The surface this binder covers is a patch of beta sheet, rich in aromatic and aliphatic side chains and bordered by short helices and loops. It belongs to a DUF4426 domain-containing protein from an unclassified Pseudoalteromonas.

Target sequence: MKALLYSLILSVLCMAPSYAAQDDVQGGQFKNLGHWQVHYIAFPSTTIAPQVARSYNLERAGDRALINISVLKNDKPQTVAISGVAKNLLGQSEELEFQEIKEGDSVYYIAQMRFEDEETYRFEITLTQGTTVEVLRFHQKLYKD

The 72-residue minibinder meets it mainly through its third helix, and starts as: MTEEEFKKLMSSVEDPEAREQYERFLEFYKKHGLKLKFLLEVQFNRFYQAIRKQGKDEQAKKILKAYQEFIQ

Backbone model:
């Protein structure tokens, strides 16, 4: 019966995000940290459309990258205290200053940093809410565009 | 560039990882439209980074330009 096949296909589609959720530590989409699902990315500021950068008061420059962090608990955005550092492979570090963005029902955090072309950066980001403290670690290679 | 032309260009990417990120971008866009523009940029960047990871710089540059025209 075709109904059984459709049920299998629908079940597989419902589970497709779980393969993406198995992302490695090389800049995957999120990590589970305690009760939080923490989404993260670092990318060059020049990939953001100029109008969007202006709307969010972000600088577009060839040597600037953006870091975006979103914290979810049971699919609901969380407000957290956030701090962190970015280190290159030589151990040179830059402190990250995050700003909180509230937009519609979303809450997320943006920091800016300097970067060099084809450099890999290691991130160590501390997330705090009340007595809960979690540390997000990931790495990302960045390319100038 | 129209939305249809943009979608045709983006769907021409064949790398499986990049196609997965494109599908996530489309899902986000279908759900939120242009209401959450920065987060849409984030979803696009996951797609863009997947293309760059495969060494397809010229294809990535075309797609980036088309995306930036589309979102404006």
């Amino acid at each position: 019966m075709k109904a059984l096949l459709y049920s299998l296909i629908l079940s597989v589609l419902c589970m497709a995000p779980s393969y993406a959720a198995q992302d490695d530590v090389q800049g995957g989409q999120f990590k589970n940290l305690g009760h939080w699902q923490v989404h993260y990315i670092a990318f060059p500021s020049t990939t953001i459309a100029p109008q969007v950068a202006r709307s969010y008061n972000l600088e577009r420059a060839g040597d600037r990258a953006l870091i975006n962090i979103s914290v979810l608990k049971n699919d609901k955005p969380q407000t957290v205290a956030i701090s962190g550092v970015a280190k290159n492979l030589l151990g040179q570090s830059e402190e990250l200053e995050f700003q909180e963005i509230k937009e519609g029902d979303s809450v997320y955090y943006i920091a800016q940093m300097r970067f060099e072309d084809e450099e890999t950066y290691r991130f160590e980001i501390t997330l705090t809410q009340g007595t809960t403290v979690e540390v997000l670690r990931f790495h990302q290679k960045l390319y100038k565009d | 560039m129209t939305e249809e032309e943009f979608k045709k260009l983006m769907s021409s990417v064949e790398d499986p990882e990049a196609r997965e990120q494109y599908e996530r971008f489309l899902e986000f866009y279908k759900k939120h439209g242009l209401k959450l523009k920065f987060l849409l940029e984030v979803q696009f960047n996951r797609f863009y980074q997947a293309i760059r990871k495969q060494g397809k710089d010229e294809q990535a540059k075309k797609i980036l330009k088309a995306y930036q025209e589309f979102i404006q």

All structures and binding outcomes here are computed, not measured. Each candidate makes one or more replacements in the current lead, the best binder so far.

Q: Is Leu39Ile a stronger binder than the starting design, or a weaker one?

A: A much weaker one, by prediction. Both side chains rest on target Tyr108, and Ile39 adds a backbone hydrogen bond to target Glu103. But the binder shifts, and its neighboring Phe38 loses target Phe43, Ile48 and Leu58. Branching close to the backbone may fit poorly here.

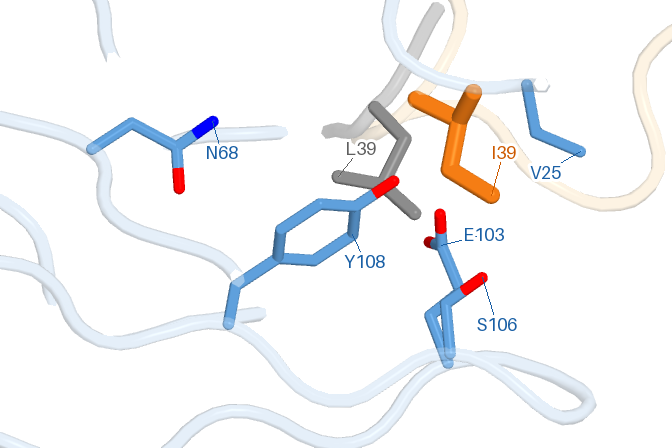
Leu39Ile, with the old side chain gray, the new one orange, and target residues including Glu103 and Tyr108 blue. Only one of the repeated predictions is pictured each time, with dashes for its possible hydrogen bonds; some don't hold up in repeat predictions, and the text doesn't count them.

Q: Should I worry that Phe38Leu+Gln68Leu might wreck binding?

A: Yes, binding is predicted to worsen. The smaller Leu38 keeps target Tyr56, Tyr108 and Ile110 but gives up Phe43, Ile48, Leu58 and Asn68. In the fourth helix, Leu68 trades hydrogen bonds to the backbone of target Thr46 and Thr47 for contact with Ala49. The binder moves, and new hydrogen bonds elsewhere apparently fail to compensate.

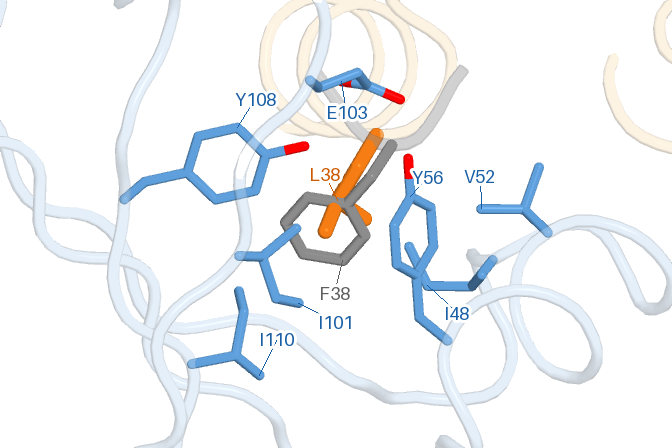
Phe38Leu among target Ile48, Tyr56, Tyr108 and Ile110.

Q: What does Gln68Leu alone do to the interaction?

A: It loosens the modelled interaction. Leucine only grazes the target around Thr46 and Thr47, and the loss of glutamine's hydrogen bonds there is the likely cost.

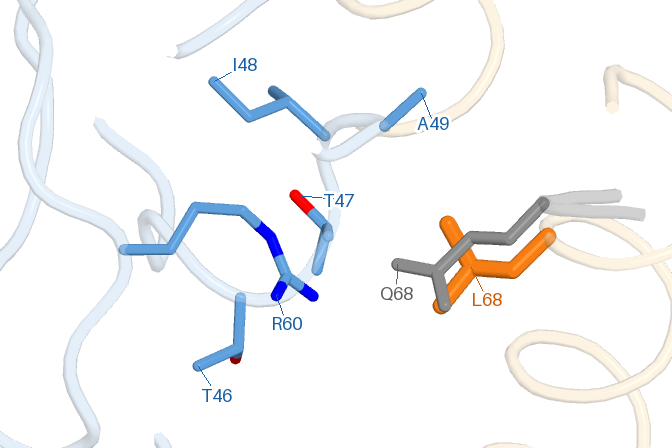
Gln68Leu beside target Thr46, Thr47 and Ala49.

Q: Which better describes Tyr48Asp+Gln68Ile, stronger or weaker than the current lead?

A: Far weaker, in the prediction. Tyrosine had lain against target Thr47 and hydrogen-bonded to Asp145, which an aspartate might repel, and isoleucine cannot make glutamine's bonds. The candidate cannot be placed reliably, so these explanations remain guesses.

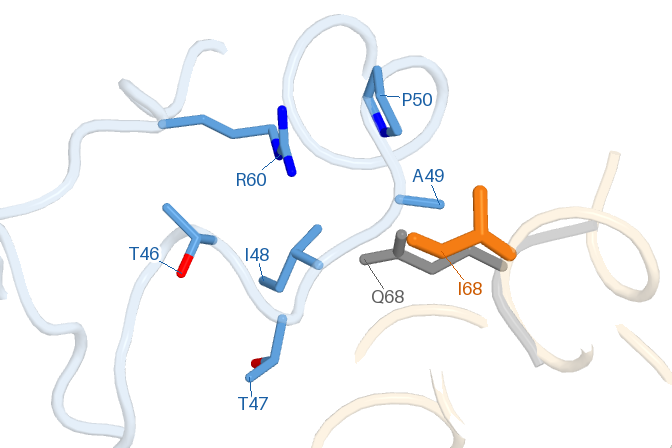
Gln68Ile, laid onto the earlier pose, near target Thr46 and Thr47.

Q: I'm worried Arg52His might spoil binding. Should I be?

A: No, predicted binding hardly changes. Histidine still leans on target Tyr143, and a hydrogen bond to Asp145 stands in for arginine's salt bridge. The starting design remains the current lead.

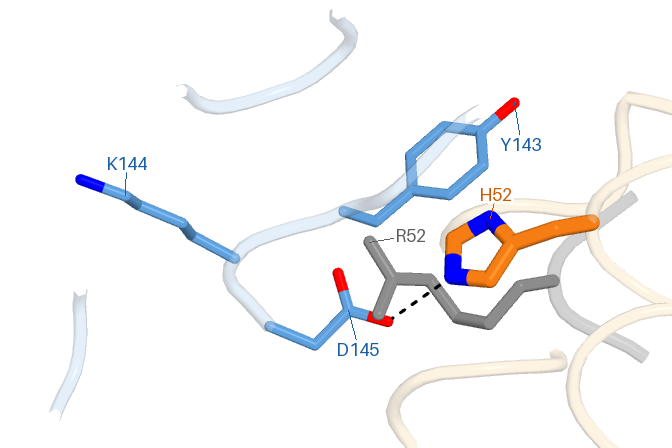
Arg52His with target Tyr143, Lys144 and Asp145.

Q: How does Arg52Ile+Gln68Ile affect the interaction?

A: It is predicted to loosen it greatly. Isoleucines can supply neither the salt bridge to target Asp145 nor the side-chain hydrogen bonds to Thr46 and Thr47. No trustworthy complex emerges, and the blame cannot be divided.

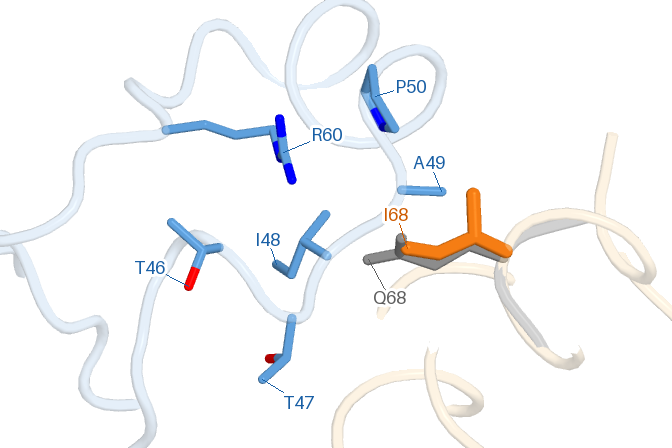
Gln68Ile, superimposed on the earlier pose, beside target Thr46, Thr47 and Arg60.

Q: Does Lys37Arg+Ile71Ser make a stronger binder or a weaker one?

A: Neither; computed binding is equivalent, and the pair is not kept. Arginine lies against target Val52 as lysine did. Binder Ile71 only skimmed target Ala49 and Val52, so there was probably little to lose.

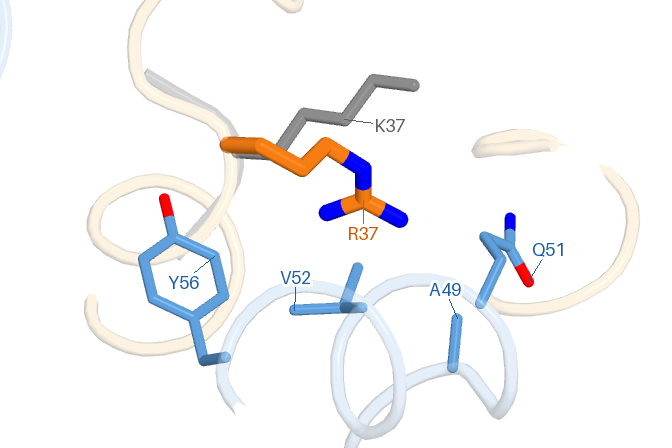
Lys37Arg near target Gln51, Val52 and Tyr56.

Q: Is there reason to fear Glu41Phe?

A: Yes, binding is predicted to worsen sharply. Glutamate touched target Ile48 and Val52 while hydrogen-bonding to the Ala49 backbone. Phenylalanine loses that bond and settles against target Phe43, Thr47 and Ile48, perhaps crowding binder Val42, which loses target Phe43 and Asn68.

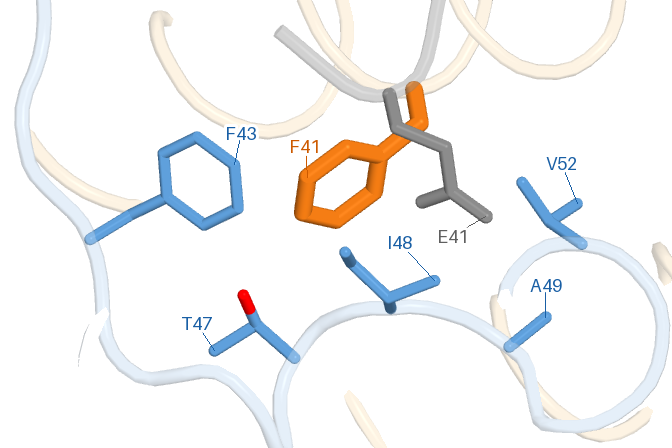
Glu41Phe among target Phe43, Thr47, Ile48 and Ala49.

Q: What happens to the interaction with Arg24Ser+Lys37Tyr?

A: It is expected to become much looser. Serine may be too short for arginine's hydrogen bond to target Gln29, and tyrosine too bulky beside target Val52. Without a dependable structure, the cause stays open.

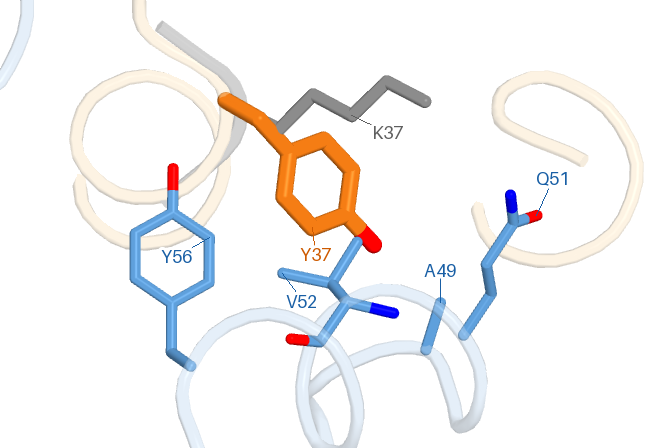
Lys37Tyr, laid onto the earlier pose, near target Val52 and Tyr56.

Q: Is Glu41His+Arg46Tyr stronger or weaker than the current lead?

A: Stronger, by prediction, and it becomes the current lead. Unlike phenylalanine, His41 preserves the hydrogen bond to target Ala49, along with the Ile48 and Val52 contacts. Tyr46, like arginine, covers target Gln29 and Ile41 and bonds to the Tyr40 backbone. Binder Gln49 gains a hydrogen bond to target Gln140, while Gln68 loses its bond to target Thr47. Such similar contacts do not explain the gain or show which replacement earns it.

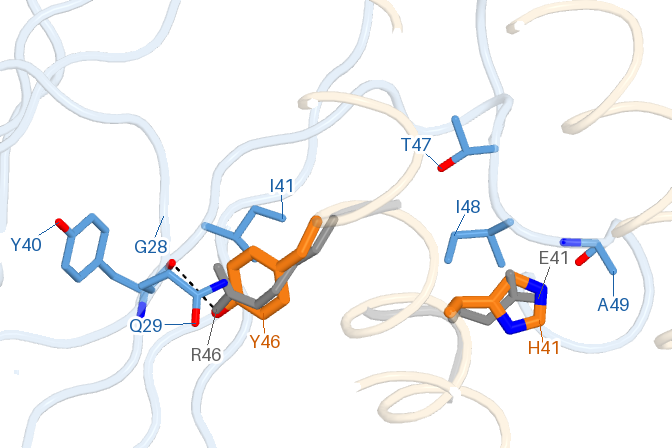
Glu41His+Arg46Tyr with target Gln29, Tyr40, Ile41, Ile48 and Ala49.

Q: Should Phe38Tyr+Leu39Val+Leu64Pro make me nervous?

A: Yes, predicted binding falls steeply, and no convincing pose is found. Tyrosine brings a hydroxyl into a largely hydrophobic pocket, valine branches at the backbone beside target Tyr108, and proline may break the fourth helix where leucine touched target Thr47 and Asp145. Any could be responsible.

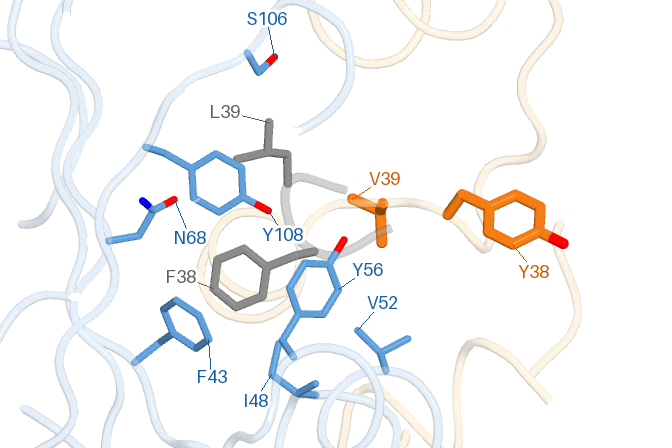
Phe38Tyr+Leu39Val, overlaid on the earlier pose, with target Phe43, Tyr56 and Tyr108.

Q: What does Gln49Met do to the interaction?

A: It tightens the modelled interaction and is carried forward. Glutamine touched target Ile41 and hydrogen-bonded to Gln140 and the Ala42 backbone. Methionine instead nestles against target Phe43, Gln140 and Tyr143. A flexible, nonpolar chain between aromatic rings seems to be worth more than those polar bonds.

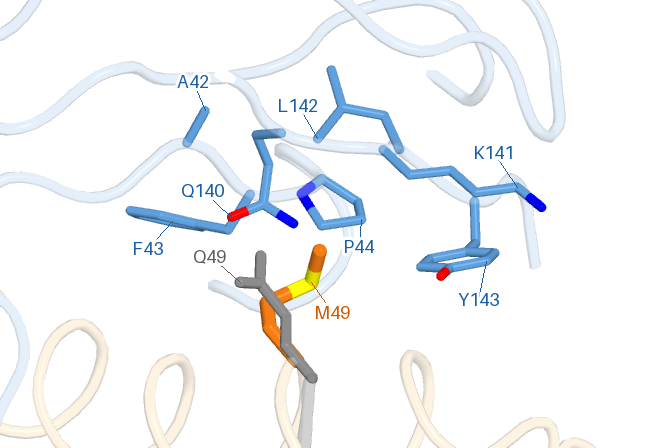
Gln49Met among target Phe43, Gln140 and Tyr143.

Q: Which describes Lys31Arg+Leu36Phe+Tyr67Phe, a stronger binder or a weaker one?

A: A stronger one, as computed, so all three join the current lead. Arg31 drops lysine's contact with target Ala21 and salt bridge to Asp24. In the binder's loop, Phe36 sits on target Glu103 as leucine did, while Phe67 loses a faint touch on target Thr47. The benefit may be indirect: binder Phe38, Tyr46 and Met49 pick up target Phe43, Gly28 and Leu142, respectively. No single replacement can take the credit.

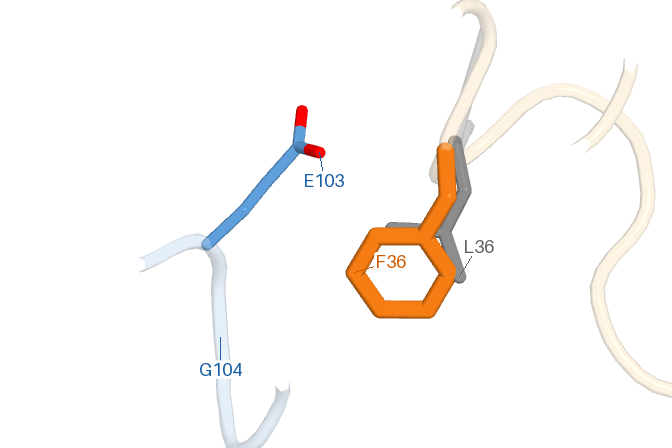
Leu36Phe beside target Glu103 and Gly104.

Q: Could Arg24Asn damage binding?

A: It seems to leave predicted binding alone, and is not kept. By now Arg24, in the second helix, has no consistent target partner, and asparagine's new contact with target Gly27 appears to add little.

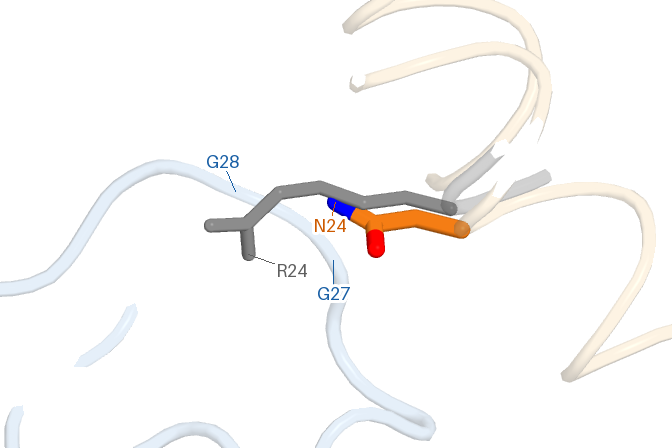
Arg24Asn near target Gly27 and Gly28.

Q: What is the effect of Gln21Asn on the interaction?

A: Nothing notable; the modelled interaction holds and the current lead stays. Either amide merely brushes target Gly28.

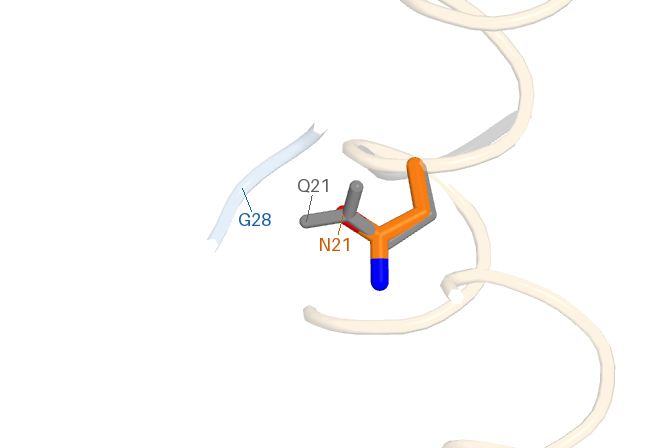
Gln21Asn near target Gly28, with the old binder laid onto the new pose.

Q: Does Gln21Asn+Phe38Leu+Gln68Leu bind more strongly or more weakly than the current lead?

A: Neither; it is predicted to bind about equally and is not adopted. Asn21 still skims target Gly28. In a shifted pose, Leu38 meets target Val52, Tyr56, Leu58 and Tyr108, a smaller patch than phenylalanine covered, and Leu68 keeps target Ala49 without glutamine's hydrogen bonds. The same leucines hurt the starting design, so the intervening replacements may have made the interface more forgiving.

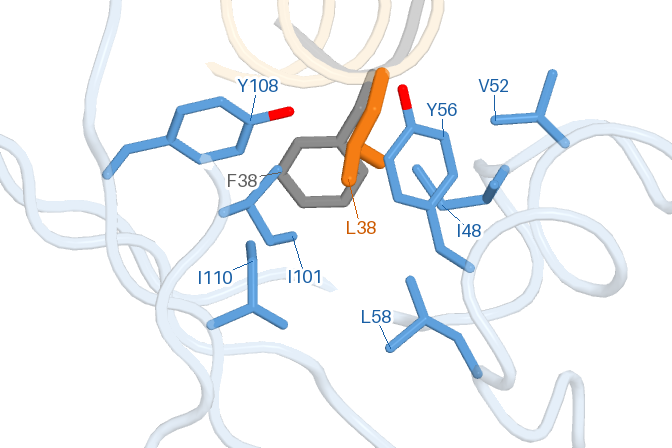
Phe38Leu among target Val52, Tyr56, Leu58 and Tyr108.

The best design overall carries Lys31Arg+Leu36Phe+Glu41His+Arg46Tyr+Gln49Met+Tyr67Phe. Its interface is modelled with confidence, and it is predicted to bind far better than the start.

Final sequence: MTEEEFKKLMSSVEDPEAREQYERFLEFYKRHGLKFKFLLHVQFNYFYMAIRKQGKDEQAKKILKAFQEFIQ

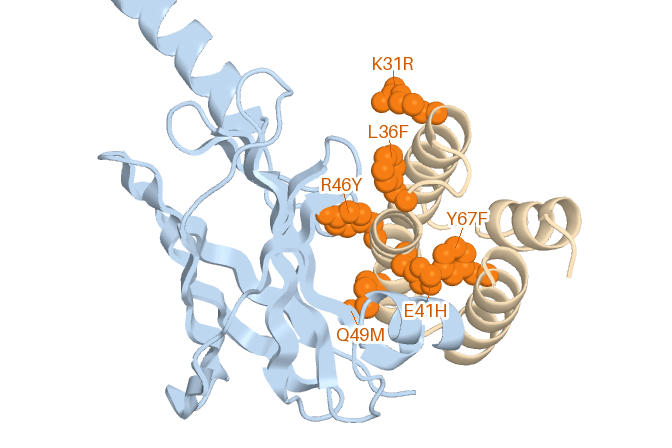
The final complex, with the target pale blue, the binder pale orange and side chains that differ from the start as orange spheres.

Against this target, the predictions favor a third helix with a hydrophobic center. Binder Phe38 fills the pocket around target Tyr56, Tyr108 and Ile110, Leu39 rests on target Tyr108, and Met49 reaches target Phe43 and Tyr143. Around that center, they favor side chains that hydrogen-bond to the target's backbone: histidine at binder position 41 together with tyrosine at 46, and glutamine at 68, although the improved design tolerates leucines at 38 and 68. Position 52 accepts arginine or histidine, and position 37 lysine or arginine.

The clearest things to avoid are isoleucine at binder position 39 and phenylalanine at 41. The predictions also disfavor combinations that remove hydrogen bonds to both target Asp145 and the Thr46 and Thr47 backbone and, with less certainty about the cause, one that puts proline in the fourth helix.